# Shaping a minibinder for a DUF3127 protein

The target is a DUF3127 domain-containing protein from Bacteroidota.

Target sequence: MSQFQLKNVRIKVINPTVQVSDKFSKREFVVTDSSNGNYPQDILFQSTQDKCALLDSFQLNDHVDVSFNIRGREWTSPQGEIKYFTSLEAWRIERASNAPAPPAPEDFGIPSGGGTPLETSNDESDDLPF

Starting binder: SEAAIAAEIKKLIDKLDDEQLYDLSTFITNMKRSGEYSLEEELAFVKDLLREREEKEKAKKKKKQ

In silico complex, binder last:
Amino acid sequence: MSQFQLKNVRIKVINPTVQVSDKFSKREFVVTDSSNGNYPQDILFQSTQDKCALLDSFQLNDHVDVSFNIRGREWTSPQGEIKYFTSLEAWRIERASNAPAPPAPEDFGIPSGGGTPLETSNDESDDLPF
Amino acid sequence: SEAAIAAEIKKLIDKLDDEQLYDLSTFITNMKRSGEYSLEEELAFVKDLLREREEKEKAKKKKKQ
């Protein structure tokens, strides 16, 4: 089983944990890898069983390092059709080691930069930037 | 019948190890998303997982002989 890590990727989607069968739960999430500059990649991961809880400590737009395995299987259906199942199994998620400045409030990243700073009470000017 | 197939799947799932349960969960999710999921195919997939384990155990036993 191969072990890999994506570094400094942004959490784009966190899906709820689902029961796929009585004995098996999983949780899907999507990260955006922008390391390729002009070609960002949206990458689907899944965590399973007790690892579904890894996502509990994170929110959308957090920057993380994801440790994962590449899983793969061939299957031939009873009708003779050959299928391939590939998945990325996340087993560790950490806040990114080279993340940008301390985690920004999520609404700060959406409003214009001239909006109200969330944590800055020292910068007087009546909620103006700076 | 669908009830009989579902009951058989539930019984056979108890025999799967964690690696096989992962593969089953990927199968179910991917087949539902492609619109190809059926209980018959899930049963076939579970039976294939169990057959693979039996074949590995037979090969191990013959290697020891």

Every structure and outcome here is a computational prediction, and none comes from an experiment.

## Helix 2 and the target's strands

Problem: Does Tyr22→Trp + Ser25→Leu + Thr29→Gln improve the binder, or is it a liability?

Solution: It's a large predicted liability. Binder Tyr22 hydrogen-bonds to target Gln46 and Ser87, and Trp loses both bonds. Leu25 and Gln29 make new contacts, but each gives up a hydrogen bond to target Lys26. Added bulk seems a poor trade for these polar links.

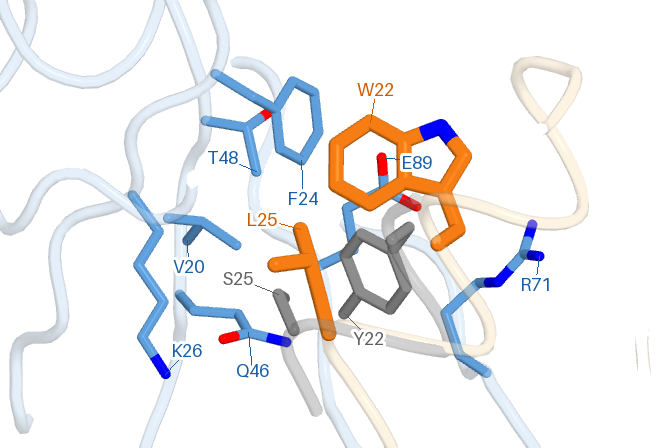
Tyr22→Trp and Ser25→Leu (old side chains gray, new orange) beside target Phe24, Lys26, Gln46 and Arg71 (blue). These views use one predicted model apiece and draw its polar contacts as dashes; the text counts only contacts that most of the models share.

Problem: Does Asp23→Glu + Phe45→Tyr raise, lower or preserve binding?

Solution: It preserves predicted binding. Glu23 keeps a salt bridge to target Arg71 but loses the one to Arg73. Tyr45, on helix 3, still rests on target Arg73 and Trp75 and adds a hydrogen bond to Arg73, perhaps compensating.

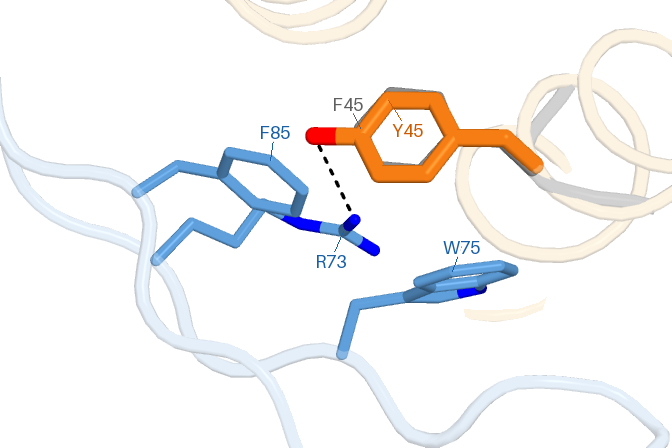
Phe45→Tyr with target Arg73, Trp75 and Phe85.

Problem: Would Asp14→Lys + Leu21→Val + Ile28→Thr be preferred over the best design so far?

Solution: No, the starting design is predicted to bind better. Val21 still meets target Phe24, and position 14 on helix 1 stays marginal. Thr28 loses Ile's contact with target Val20, so reduced hydrophobic cover may be the cost.

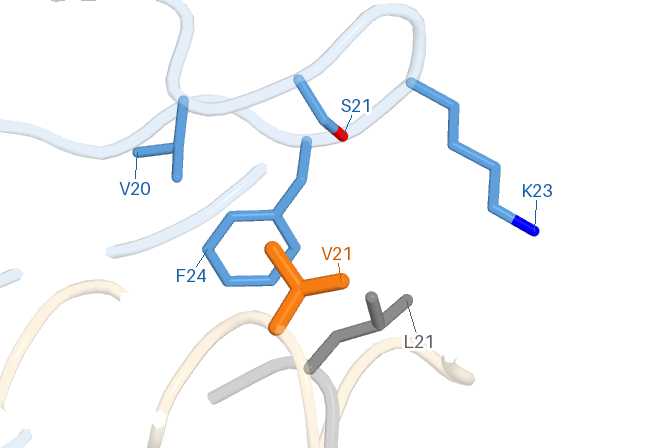
Leu21→Val with target Val20, Ser21 and Phe24.

Problem: Suppose Lys10→Arg + Ser25→Asp + Glu52→Asn were present. Would the binder be poorer?

Solution: Yes, much poorer in the model. Asp25 gains a salt bridge to target Lys26 but loses its backbone hydrogen bond there and its contact with Val20. The other swaps break salt bridges to target Asp22 and Arg73.

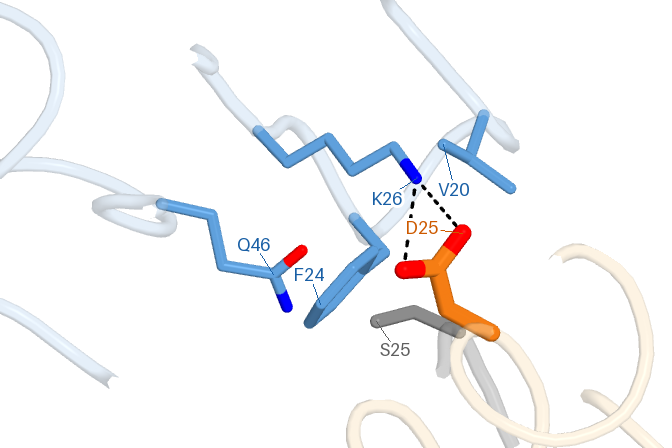
Ser25→Asp with target Val20, Phe24 and Lys26.

Problem: Is Lys10→Arg + Glu19→Phe + Arg33→Lys a help or a liability?

Solution: It's a serious predicted liability. The swaps remove salt bridges to target Asp22, Arg71 and Glu28, respectively, and binder Tyr22 loses its hold on target Gln46. Arg and Lys share a charge but differ in reach and shape, which may matter here.

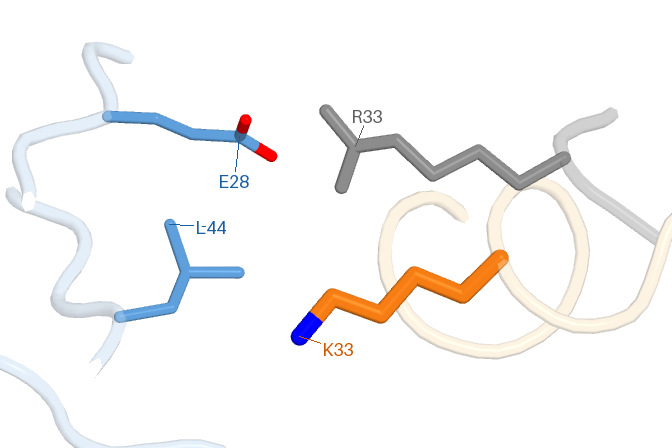
Arg33→Lys with target Glu28 and Leu44.

## Around the target's aromatic side chains

Problem: Does Leu21→Tyr + Glu41→Tyr + Asp48→Leu raise, lower or preserve binding?

Solution: It lowers predicted binding. Tyr21 adds contact with target Ser21, and Tyr41 reaches target Pro78 and Gln79. However, Leu48 cannot make Asp's hydrogen bond to target Trp75, and binder Tyr22 and Ala44 each lose a contact. The gains apparently fall short.

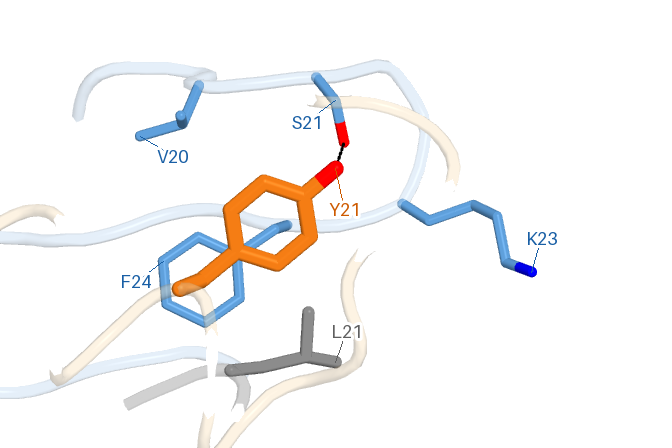
Leu21→Tyr with target Ser21 and Phe24.

Problem: Would Asn30→Thr + Lys58→Ala be preferred over the best design so far?

Solution: Yes, it is predicted to bind better and becomes the best design so far. Thr30 lies against target Phe85, as Asn did, and position 58 stays clear of the target. The contacts don't explain the gain, though Thr's methyl group may suit the ring.

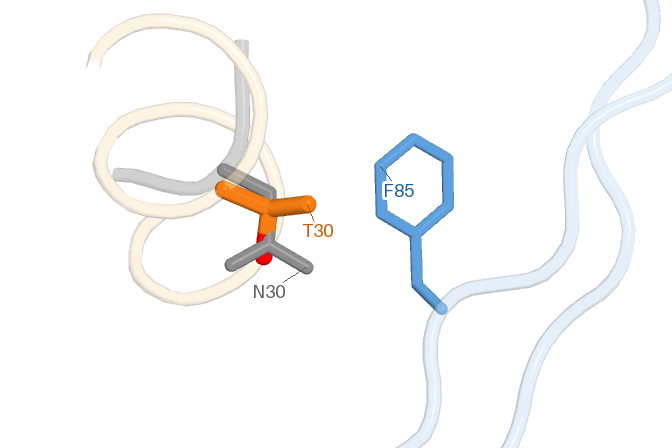
Asn30→Thr with target Phe85.

Problem: With Leu49→Met + Glu52→Asp, would the binder be poorer?

Solution: No, its predicted binding is about the same. Met49 settles against target Arg73, which Leu only grazed, and the shorter Asp52 keeps the salt bridge to that arginine. The earlier design stays.

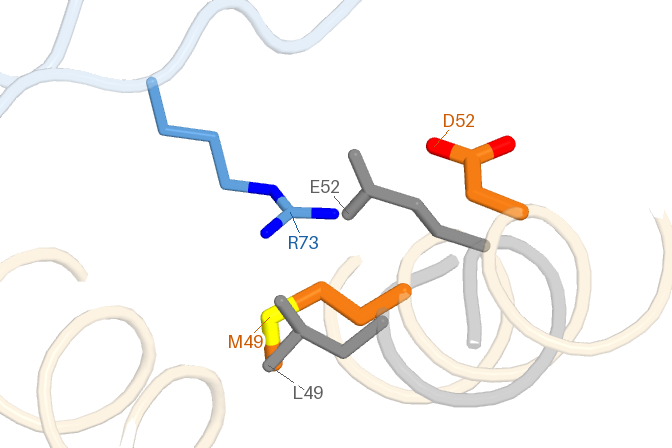
Leu49→Met and Glu52→Asp with target Arg73.

## Binder Tyr22 and the target's arginines

Problem: Does Tyr22→Asn + Glu52→Trp improve binding, or is it a liability?

Solution: It's a predicted liability. Asn22 hydrogen-bonds to target Gln46 and Glu89 but leaves Thr48 and Ser87, probably being too small to span the site. Trp52 leans on target Arg73 without the salt bridge.

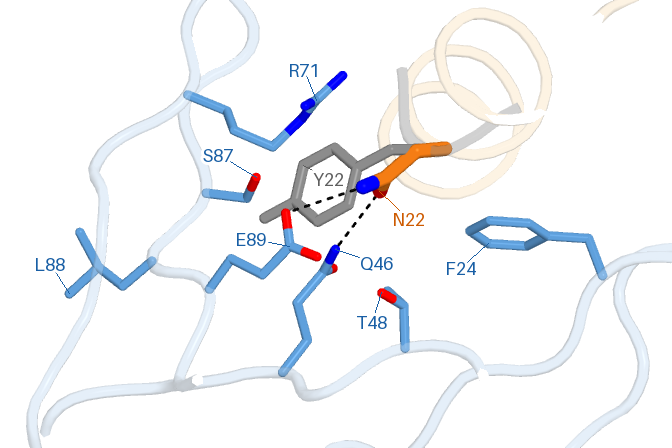
Tyr22→Asn with target Gln46, Thr48, Ser87 and Glu89.

Problem: Does Asp14→Asn + Tyr22→Phe + Asp23→Asn raise, lower or preserve binding?

Solution: It lowers predicted binding sharply. Phe22 keeps the ring but, without the hydroxyl, loses the hydrogen bonds to target Gln46 and Ser87. Uncharged Asn23 forfeits salt bridges to target Arg71 and Arg73, and Asn14 drops a backbone hydrogen bond to target Lys23. Blame may be shared.

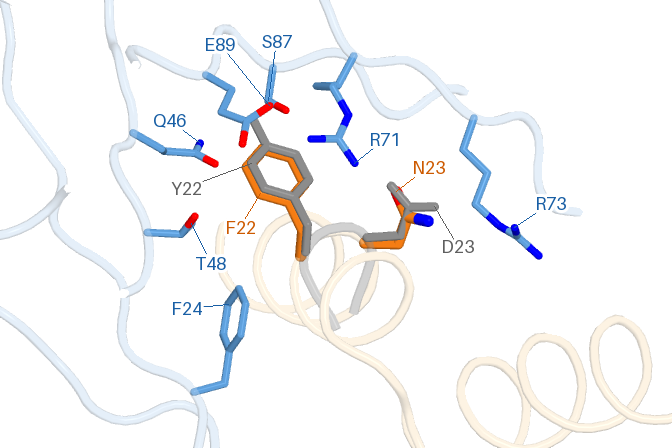
Tyr22→Phe and Asp23→Asn with target Gln46, Arg71, Arg73 and Ser87.

Problem: Would a candidate with Phe45→Ile + Asp48→Asn beat the best design so far?

Solution: No, it is predicted to bind far worse. Both new residues still touch target Trp75, but Ile45 loses Arg73 and Asn48 loses the hydrogen bond to Trp75. A broad ring at 45 may be what spans those two target residues.

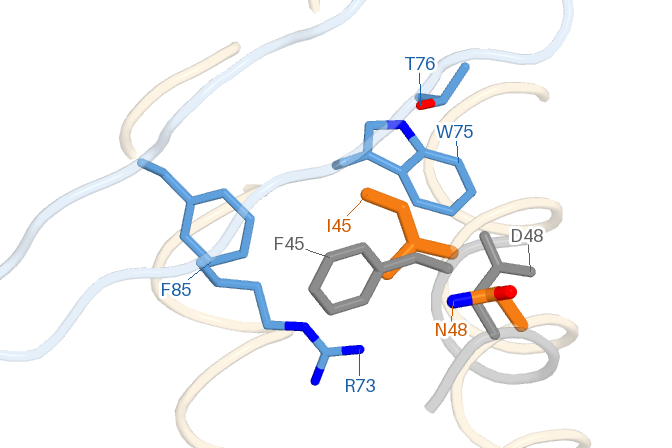
Phe45→Ile and Asp48→Asn with target Arg73 and Trp75.

Problem: Suppose Glu19→Ser + Glu41→Asp + Glu52→Asp were present. Would binding suffer?

Solution: No, it is modelled as about equal, and the swaps are not kept. Ser19 replaces a salt bridge to target Arg71 with hydrogen bonds, so charge seems optional there. Asp41 still meets target Trp75, and Asp52 still pairs with Arg73.

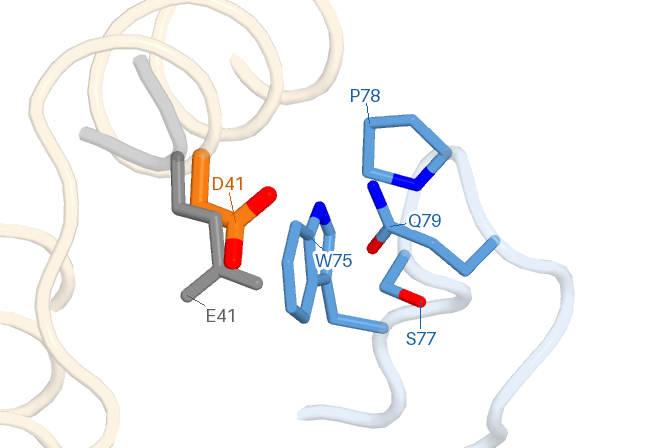
Glu41→Asp with target Trp75, Pro78 and Gln79.

Problem: Is Tyr22→Asp + Asp23→Leu an improvement or a liability?

Solution: It's a major predicted liability. Asp22 pairs with target Arg71 and hydrogen-bonds to Gln46, but gives up the ring's packing and sits near the like-charged target Glu89. Leu23 touches target Arg73 but cannot form salt bridges.

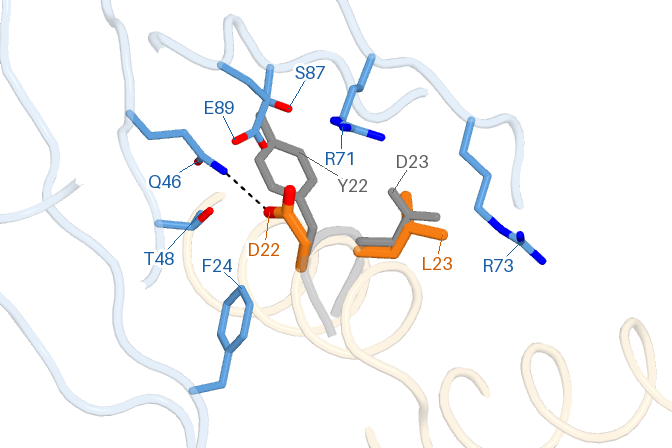
Tyr22→Asp and Asp23→Leu with target Arg71, Arg73 and Glu89.

Problem: Does Asp14→Asn + Asp23→Glu raise, lower or preserve binding?

Solution: Predicted binding is preserved, with no change of lead. Asn14 leaves target Lys23, while Glu23 keeps one salt bridge, to target Arg73. This suggests that Asn14 did little harm earlier and that either acid serves at 23.

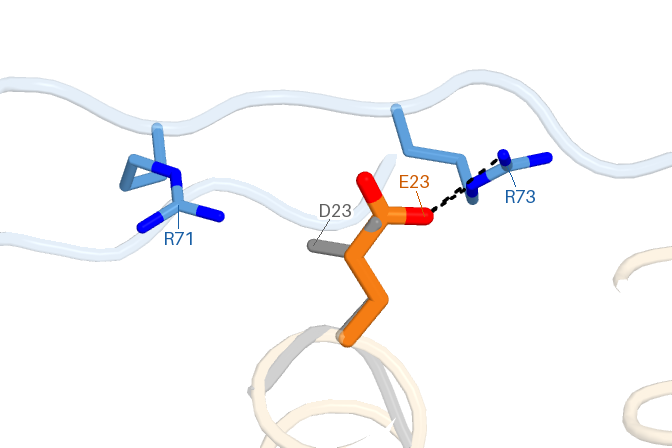
Asp23→Glu with target Arg71 and Arg73.

## Target Val20 and Trp75

Problem: Would Ser25→Gly + Ile28→Arg + Glu41→Leu be preferred over the best design so far?

Solution: Yes, it is predicted to bind better, and all three swaps carry forward. Gly25 sheds side-chain packing but keeps the backbone hydrogen bond to target Lys26. Where Ile28 now only brushed target Val20, Arg lies against it and hydrogen-bonds to its backbone. Leu41 covers target Pro78 as well as Trp75. Gly may let the helix sit closer, but no swap is tested alone.

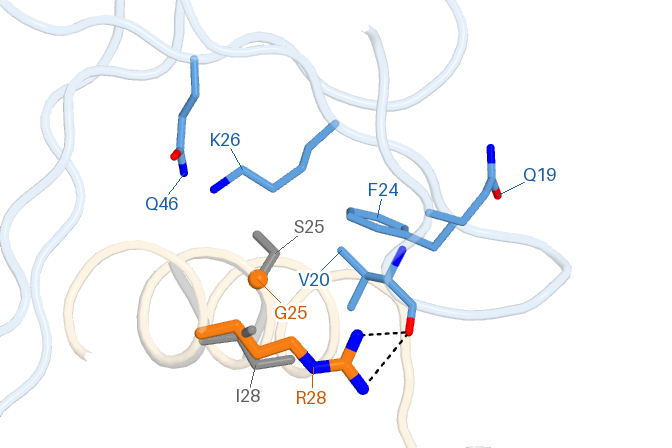
Ser25→Gly and Ile28→Arg with target Val20, Phe24 and Lys26.

Problem: Would adding Phe45→Tyr + Asp48→Ser make the binder poorer?

Solution: No, it is predicted to be about as good, and the best design so far stands. Ser48 gives up Asp's hydrogen bond to target Trp75, but both new hydroxyls bond to target Arg73. The Trp75 bond therefore looks replaceable.

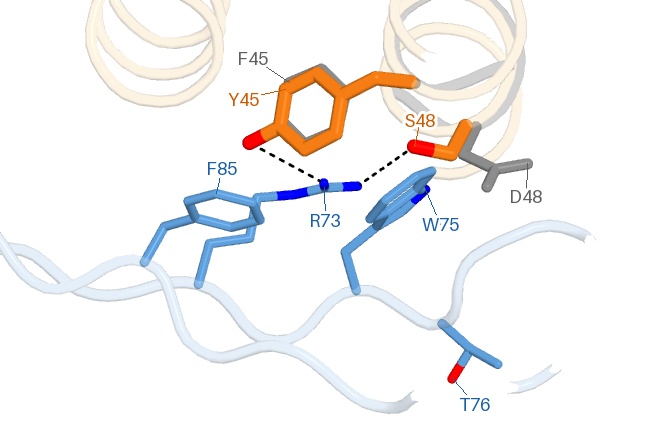
Phe45→Tyr and Asp48→Ser with target Arg73 and Trp75.

Problem: Does Tyr22→Trp + Leu24→Met + Leu49→Ile help, or is it a liability?

Solution: It's a large predicted liability. Met24 and Ile49 keep their contacts with target Val20 and Arg73. Trp22 reaches target Leu88 and still bonds to Ser87, but loses the Gln46 hydrogen bond, while binder Leu41 slips off target Trp75. The larger ring may fit poorly.

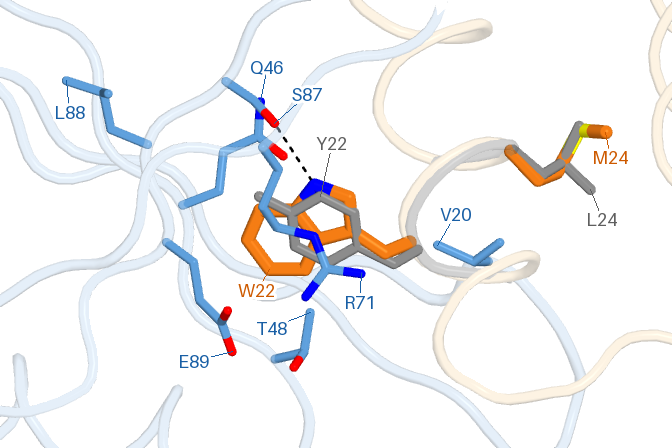
Tyr22→Trp and Leu24→Met with target Val20, Gln46, Ser87 and Leu88.

Problem: Does Phe45→Tyr + Lys56→Arg raise, lower or preserve binding?

Solution: It preserves predicted binding and is not adopted. Tyr45 keeps Phe's packing and hydrogen-bonds to target Arg73, while binder Asp23 loses its salt bridge to that arginine, a possible trade. Neither residue at 56 holds the target.

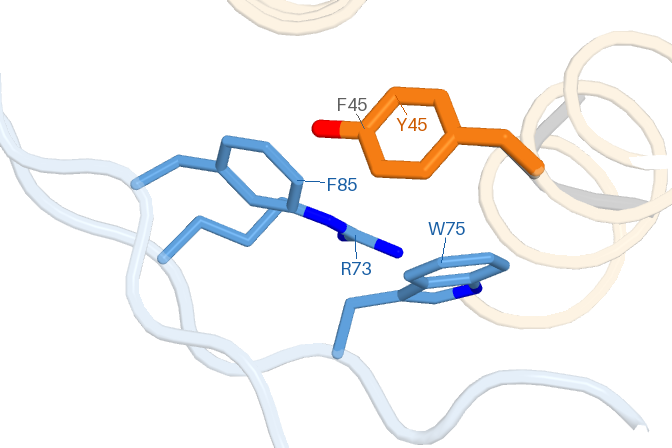
Phe45→Tyr with target Arg73, Trp75 and Phe85.

## The whole interface

The best design overall carries Ser25→Gly + Ile28→Arg + Asn30→Thr + Glu41→Leu + Lys58→Ala. It is predicted to bind better than the start, with a confidently modelled interface.

Final binder: SEAAIAAEIKKLIDKLDDEQLYDLGTFRTTMKRSGEYSLELELAFVKDLLREREEKEAAKKKKKQ

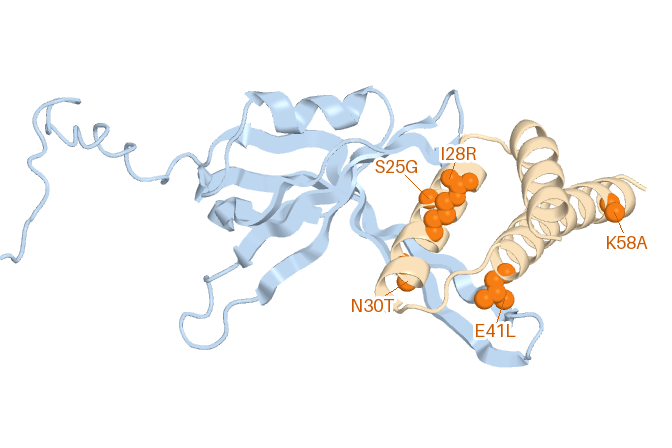
The final complex, with the target pale blue, the binder pale orange and the changed side chains as orange spheres.

Since swaps came in groups, preferences at single positions are inferences. On helix 2, the predictions favor Tyr22, whose ring packs against the target's strands while its hydroxyl supplies hydrogen bonding at target Gln46 and Ser87. They favor an acid at binder position 23 facing the target's arginines, and Arg33 opposite target Glu28. Gly25 with Arg28 suits the target's Val20 and Lys26 region, and Thr30 suits its Phe85.

On helix 3, they favor Leu41 over target Trp75 and Pro78, Phe or Tyr at 45, a hydrogen-bonding partner for target Trp75 or Arg73 at 48, and either acid at 52.

The changes to avoid are those seen only in candidates with weaker predicted binding, especially replacing the binder's Tyr22, enlarging position 25, removing the charge at 23 or 52, and losing the ring at 45.